# Shaping a nanobody against a DUF1311 protein

The target is the DUF1311 domain-containing protein from Phyllobacterium salinisoli.

Target sequence: MMRNATVAGLLFLGVMPALAETNNFDCNNALTQAEMDSCASQAYEAADAELNKVYKQVVAAMQAKDKAGPQANGDSGSALEALRQAQRAWISYRDRQCELAGLEARGGTMEPMLVSSCLARLTRSRTKQLKQILLSSER

Starting nanobody, numbered sequentially along the chain: EVQLVESGGGQVETGGSLRLSCQASGSTDDIEFMAWFRQRPGKEREFVATIMIGSGGATYGSSVKGRFTISRDNAKSTVYLQMNSLKPEDTAVYYCYASLWDDVSWGQGTQVTVSS

In silico complex, binder last:
């Protein structure tokens, strides 16, 4: 497999020294603090990407529910608006809780790792909750 | 879920050494990294050392770097803290910590006392 021939236009990033197709940092080989921080950050980024994917599906499901419900004329409360407000509140909670978790290593090089690890954990948990909503709406 | 049991604490003179152990049980395959924290008398709990279970990569708090070594034995689901050149300031309750995919776990702690 080539490394994706289609990335020609972004190949100045292929100056990304070798890291490019070897861009898969193997976190089973993280030995330095920088690598450990990167791995925790990657775990959060992956969790966030999965959350965003599932959230879009739940948004679509709530939009369909609002349109197809017994009162499509808007007399009922909006499921989409409730979802958006719940997500906004959850983001604020996640950020403050994980800031608190990082303070176990206040001021040290471990602090970012604890923050990112917490962000990943809470984001995975939220995705699980959203999947339950999606499952219920598809029935 | 994971349970953590620390052992190896005790009393030692300044300049001495101790080795702490933390044995994990339960869903140990879910552990991403383990760490040691400590709480000195009258102080907040503070970071001591961490180890990535997969790679064995380790990092240390500035006050213990060069004196303490964290290591692992994955077959026994155990992490160790070798503490050398101990000082009275190292007197604390030492806690084991595990970060799992969807949870964290803390041990109950083991007392280390370094006499002058």
């Amino acid at each position: 497999m080539m490394r994706n021939a289609t990335v020609a236009g972004l190949l100045f990033l292929g100056v990304m020294p070798a890291l490019a197709e070897t861009n898969n940092f193997d976190c089973n080989n993280a030995l330095t603090q920088a690598e450990m921080d990167s791995c925790a950050s990657q775990a959060y980024e992956a969790a966030d990407a999965e959350l965003n994917k599932v959230y879009k599906q739940v948004v679509a499901a709530m939009q369909a529910k609002d349109k197809a419900g017994p009162q499509a004329n808007g007399d009922s409360g909006s499921a989409l608006e409730a979802l958006r407000q719940a997500q906004r509140a959850w983001i604020s909670y996640r950020d403050r809780q994980c800031e608190l978790a990082g303070l176990e290593a206040r001021g040290g090089t471990m602090e970012p790792m604890l923050v990112s690890s917490c962000l990943a954990r809470l984001t995975r948990s939220r995705t699980k909750q959203l999947k339950q909503i999606l499952l219920s709406s598809e029935r | 879920e994971v349970q953590l049991v620390e052992s190896g604490g005790g009393q030692v003179e300044t300049g001495g050494s101790l080795r702490l152990s933390c044995q994990a049980s339960g869903s140990t395959d879910d552990i991403e990294f383990m760490a040691w924290f400590r709480q000195r008398p009258g102080k907040e709990r503070e970071f001591v050392a961490t180890i990535m279970i997969g790679s064995g990569g380790a990092t240390y708090g500035s006050s213990v770097k060069g004196r303490f070594t964290i290591s692992r034995d994955n077959a026994k689901s155990t992490v160790y803290l070798q503490m050398n050149s101990l000082k009275p300031e190292d007197t604390a309750v030492y806690y084991c910590y595990a970060s799992l995919w969807d949870d964290v776990s803390w041990g109950q702690g083991t007392q280390v006392t370094v006499s002058s």

All structures here are computed models, and the outcomes drawn from them are predictions, not measurements.

## CDR2 and the target loop around A30

What happens when the binder takes S55M in CDR2 and S99T in CDR3? S55 rests against target N28 and N29 and hydrogen-bonds to the backbone of A30, while S99 hydrogen-bonds to target S117 and R121. The design is predicted to bind far more weakly than the start, which remains the working design. No reliable bound arrangement emerges. Methionine lacks serine's hydroxyl and threonine adds a branch beside it, so either mutation could disturb these bonds.

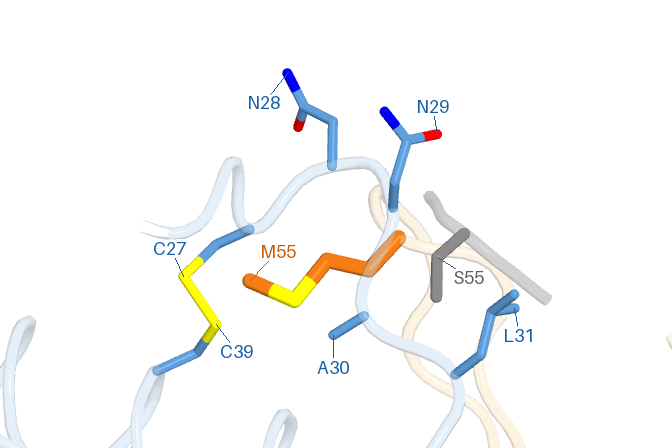
S55M beside target N28, N29 and A30, with the old side chain gray, the new one orange and target residues blue. In every panel, a dashed line is a polar contact in that particular model; only those that persist from model to model count as bonds in the text.

How does G57K fare? This CDR2 glycine only grazes target A30, L31 and M36. Predicted binding is much weaker, and the model cannot place the nanobody with confidence. There may be no room for a long, charged side chain, or the loop may need a backbone shape that favors glycine.

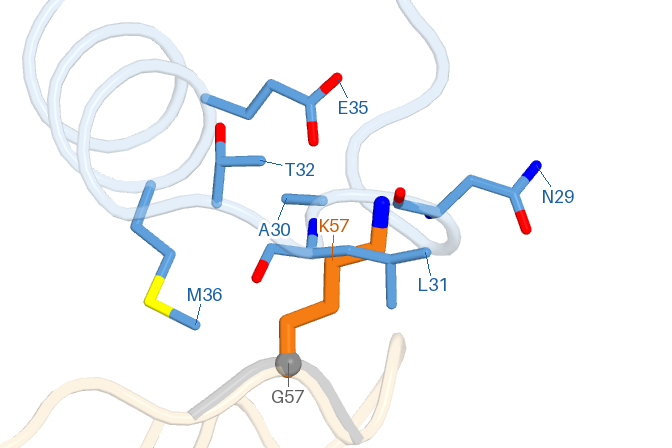
G57K, laid onto the earlier design's pose, near target A30, L31 and M36.

## The helical surface from M110 to R124

What do F33M and W101Q do together? Binder F33, in CDR1, lies against target M110, M113, L114 and S117. W101, in CDR3, leans on target R124 and hydrogen-bonds to it through the binder's backbone. This design is expected to bind far more weakly, and its placement is uncertain. Flexible methionine may cover the largely nonpolar patch less well than a flat ring, though W101Q could also contribute.

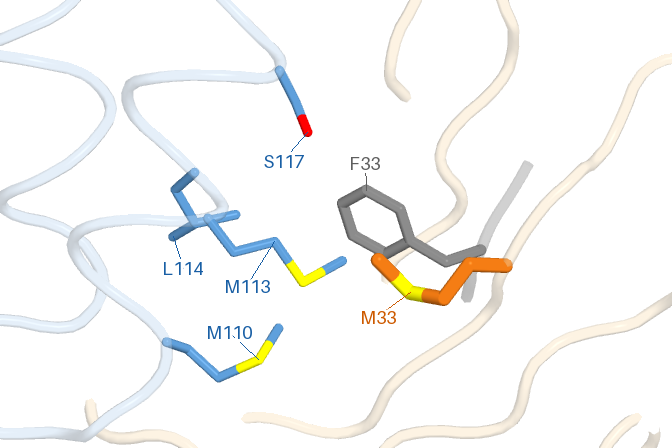
F33M with target M110, M113, L114 and S117.

What if the pair is F33L and T50V? Binder F33 covers that same patch, and T50 in CDR2 also meets target M110. The prediction is again much weaker binding, with no convincing complex. Both new residues are hydrophobic, which suggests that greasiness alone is not enough: the ring's shape, the threonine hydroxyl or both may matter.

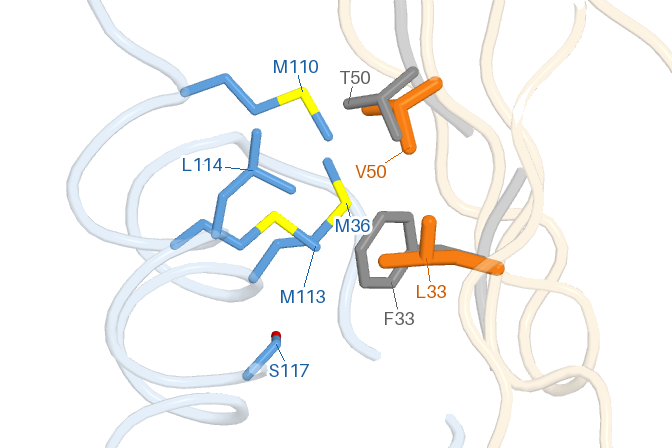
F33L and T50V with target M36, M110, M113 and L114.

What comes of W101R alone? The binder's tryptophan lies along target R124, with a backbone hydrogen bond to it. The design is predicted to bind more tightly and becomes the working design. R101 keeps both interactions, while binder E32 loses its salt bridge to target R124. The contacts do not explain the gain, especially as two positive charges now sit close together.

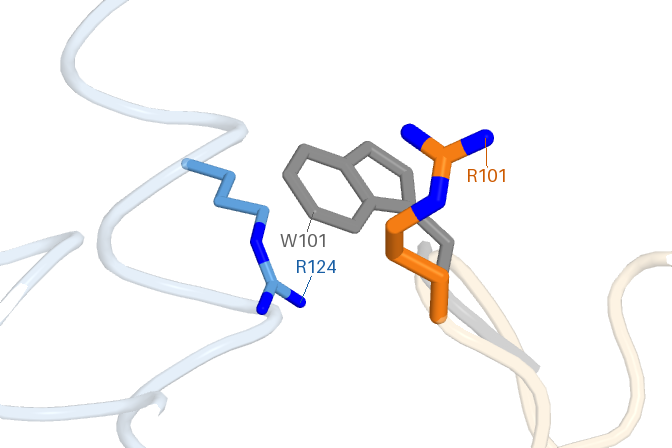
W101R beside target R124.

How do F33I and T50L perform on this background? Binder F33 now touches target M110, M113 and L114, and T50 touches M110. Modelled binding is far weaker, with no dependable fit. Every design lacking F33 has fared this way, which hints that the patch prefers an aromatic ring, but each also carries a second mutation.

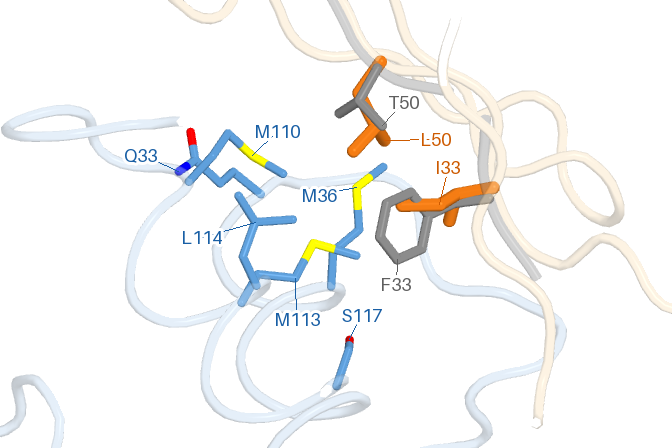
F33I and T50L with target M36, M110, M113 and L114.

## Light contacts near L31, M110 and R121

What is the effect of A58W with D103Q? Binder A58, in CDR2, brushes target L31 and M36, and D103, in CDR3, brushes target R121. Predicted binding is about the same, so neither mutation is kept. Both new side chains stay marginal, which probably explains the tolerance. Elsewhere, binder M52 gains contact with target M113 and binder S55 with target A30, while binder T59 slips off target M36.

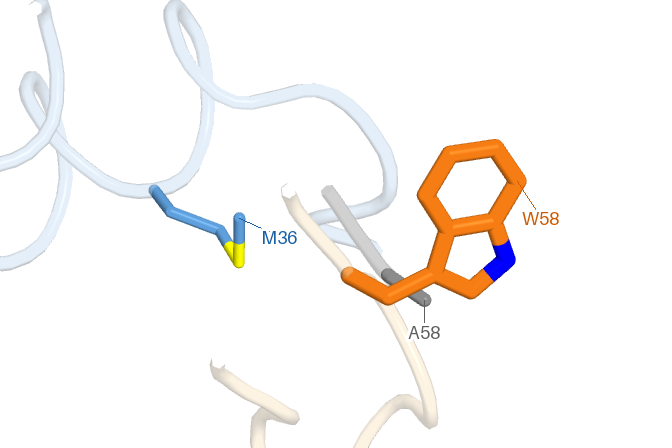
A58W beside target M36.

What follows from A35S in CDR1 and G54K in CDR2? Binder A35 just reaches target M110, and G54 just reaches target N28. The pair is predicted to bind more tightly, and both mutations join the working design. S35 still only skims M110, K54 finds no lasting partner, and binder M52 picks up target M113. The benefit may be indirect, perhaps through loop shape, and cannot be assigned to either mutation.

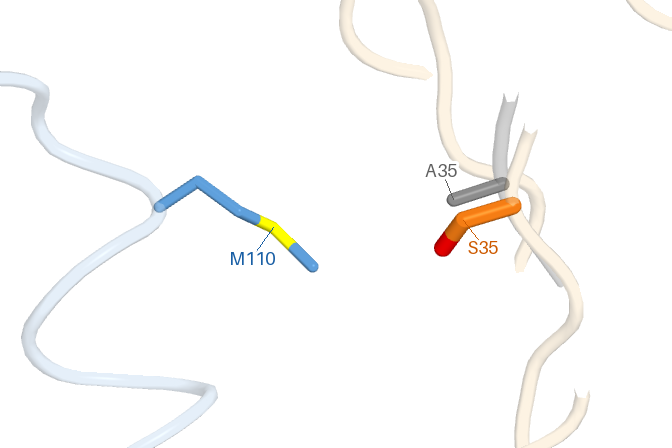
A35S beside target M110.

## CDR3 and the basic residues R121, R124 and K128

How does CDR3 respond to S99T and D103N? In the working design, S99 hydrogen-bonds to target R121, which D103 hardly contacts. The design is expected to bind more weakly. T99 loses the bond and only grazes target S117 and R121, while N103 stays peripheral. Threonine's extra methyl probably misaligns the hydroxyl, although the two mutations are not separated here.

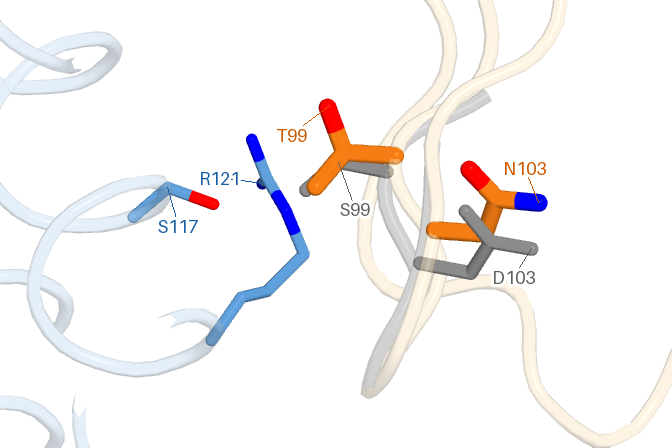
S99T and D103N with target S117 and R121.

What about A58G with D102N? Binder A58 lightly touches target L31 and M36, and D102 forms a salt bridge with target K128. Computed binding is essentially unchanged, and the working design stands. G58 remains marginal, and N102 gives up the bridge for faint contact with target R121 and R124. The bridge appears to add little, as is common for charge pairs that compete with water.

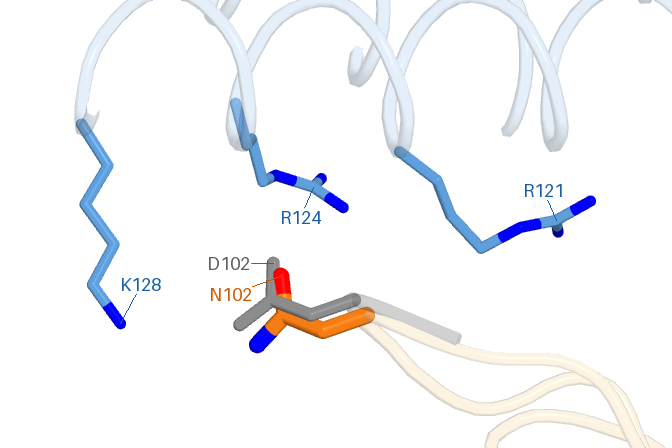
D102N with target R121, R124 and K128.

What does R101Y change? Binder R101 lies against target R124, despite their like charges, and bonds to it through the backbone. With tyrosine, the design is predicted to bind more weakly. Yet Y101 keeps the packing and the bond, binder F33 and S99 regain target S117, and binder F37 regains target L114. Arginine thus outperforms both aromatic residues seen here, for reasons the contacts do not reveal.

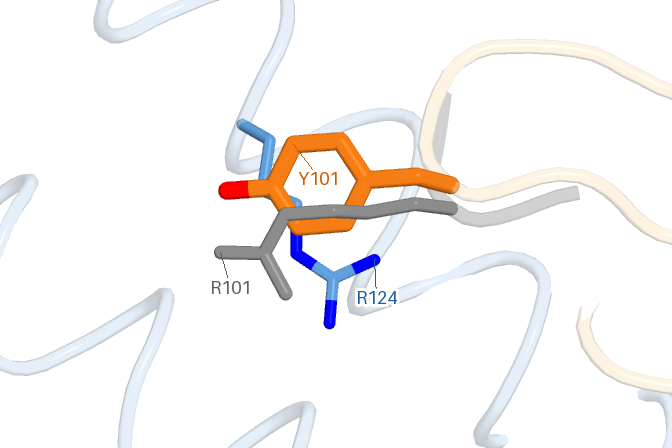
R101Y beside target R124.

Where does D103H lead? The binder's aspartate makes only passing contact with target R121. Predicted binding holds level, and the mutation is not carried forward. Histidine is just as loosely engaged, so the negative charge here seems dispensable.

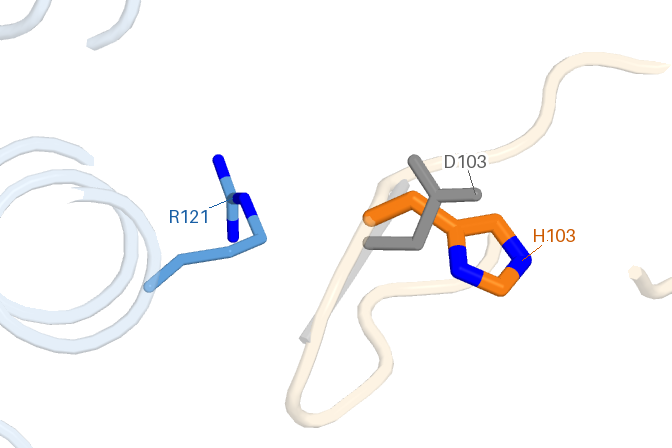
D103H beside target R121.

## The nonpolar surface around M36, M110 and L114

What happens with S35Y? This small CDR1 residue scarcely reaches target M110. The design is modelled as binding more weakly. Y35 meets target L114, but binder F33 leaves target M110 and L114 and picks up M36, while binder M52 trades target M113 for C27 and C39. The large ring probably crowds F33 out of a seat that alanine and serine leave free.

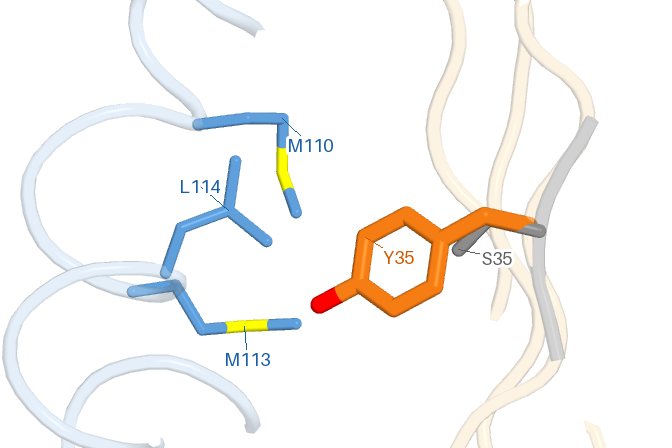
S35Y with target M110, M113 and L114.

How does A58W behave by itself? The binder's alanine sits just within reach of target L31 and M36. There is no clear change in predicted binding, so alanine stays. Tryptophan engages those residues no more closely. With glycine also tolerated, this side chain likely points away from the contact surface.

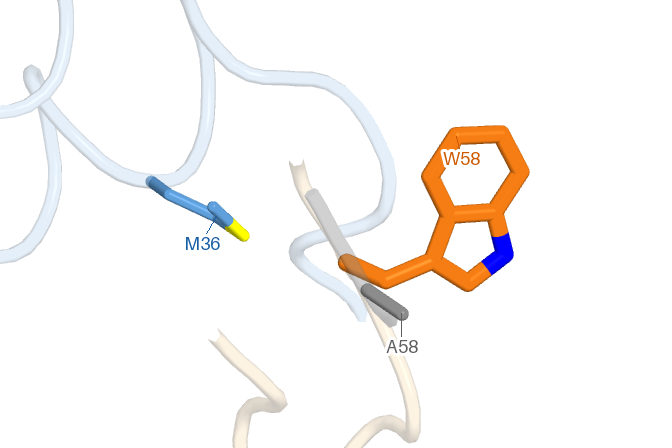
A58W as a single mutation, near target M36.

What do M52I and G57Y bring to CDR2? Binder M52 nestles against target M36 and M113, while G57 skims target A30, L31 and M36. The design is predicted to bind far more weakly and finds no trustworthy position on the target. Together with G57K, this suggests that position 57 cannot take bulk, though the branched isoleucine may share the blame.

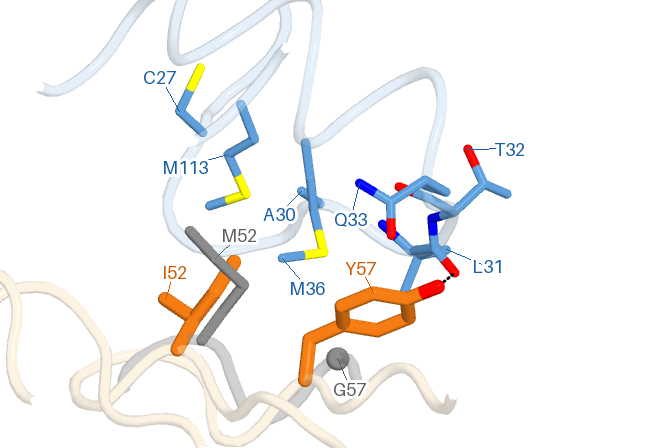
M52I and G57Y with target A30, L31, M36 and M113.

What is the result of Y97L? Binder Y97, at the base of CDR3, presses on target L114. Expected binding is much weaker. L97 holds no steady contact with the target, although binder F37 now reaches L114. Leucine is probably too short to span the gap that the tyrosine ring fills.

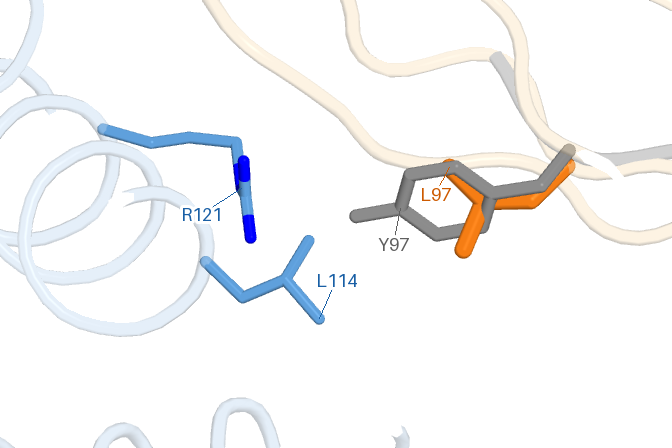
Y97L with target L114 and R121.

How do T59F and D102Y fare together? Binder T59, in CDR2, touches target Q33 and M36 and hydrogen-bonds to Q33, while D102 pairs with target K128. The design is predicted to bind more tightly and becomes the working design.

Both polar links go, but F59 spreads over target Q33, M36, M110 and M113, and Y102 lies along target R124, S125 and K128. Binder E32 recovers its salt bridge to target R124, and binder F33 and F37 regain target S117 and L114 respectively, while binder M52 releases target M113. Aromatic rings suit methionines and the hydrocarbon stems of arginine and lysine, so broader packing is a plausible reason, though neither mutation can be credited alone.

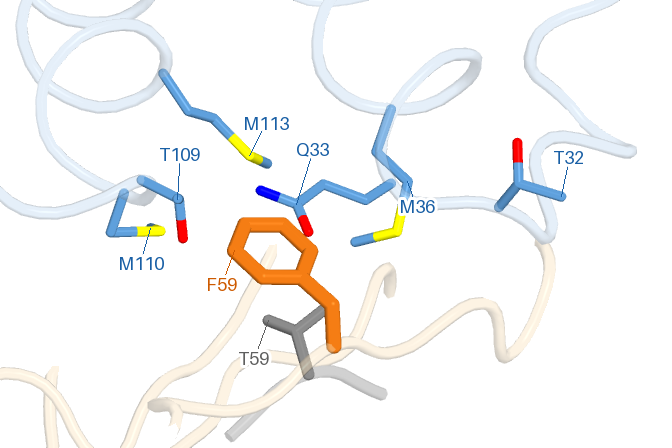
T59F with target Q33, M36, M110 and M113.

What does M52F do in this setting? The binder's methionine now rests on target M36. Predicted binding is about equal, so methionine stays. F52 reaches target A30, M36, C39 and M113, but the wider contact brings no evident gain, perhaps because fitting a rigid ring has its own cost.

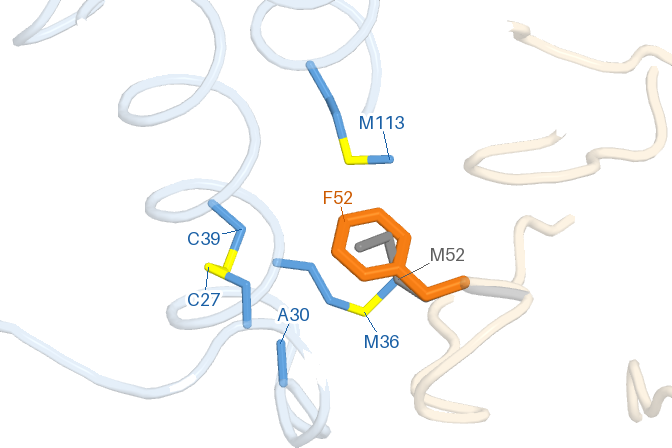
M52F with target A30, M36, C39 and M113.

## The whole interface

The best design carries A35S, G54K, T59F, W101R and D102Y. It is predicted to bind far more tightly than the start, and its interface is modelled with confidence.

Final sequence: EVQLVESGGGQVETGGSLRLSCQASGSTDDIEFMSWFRQRPGKEREFVATIMIKSGGAFYGSSVKGRFTISRDNAKSTVYLQMNSLKPEDTAVYYCYASLRYDVSWGQGTQVTVSS

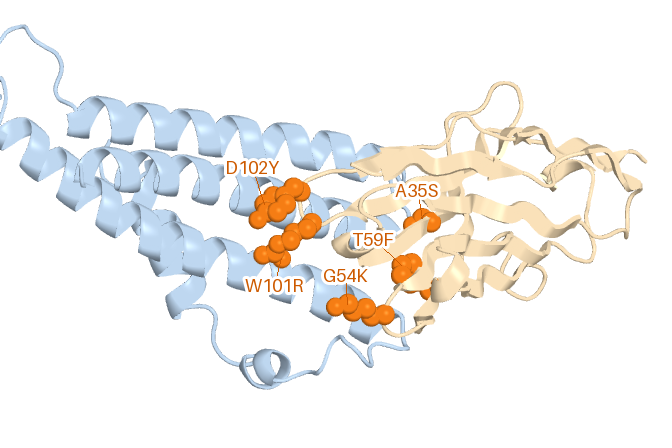
The final complex, with the target pale blue, the binder pale orange and side chains that differ from the start as orange spheres.

The predictions favor broad, largely aromatic cover of target M36, M110, M113 and L114. Binder F33, F37, F47, F59 and Y97 supply it, helped by T50 and by methionine or phenylalanine at 52. Polar contacts surround this core: binder S55 bonds to the backbone of target A30 and binder S99 to target R121, while binder E32, E44 and R45 pair with target R124, R106 and E104 respectively.

Along the target's basic stretch, the models favor arginine at binder position 101 and, in company with F59, tyrosine at 102. Acidic residues at 102 and 103 seem unnecessary, and positions 58 and 103 tolerate variety.

The predictions argue against bulk at binder positions 35 and 57 and against shortening Y97 to leucine. On the less direct evidence of paired mutations, they also discourage aliphatic replacements for F33 and threonine at 99.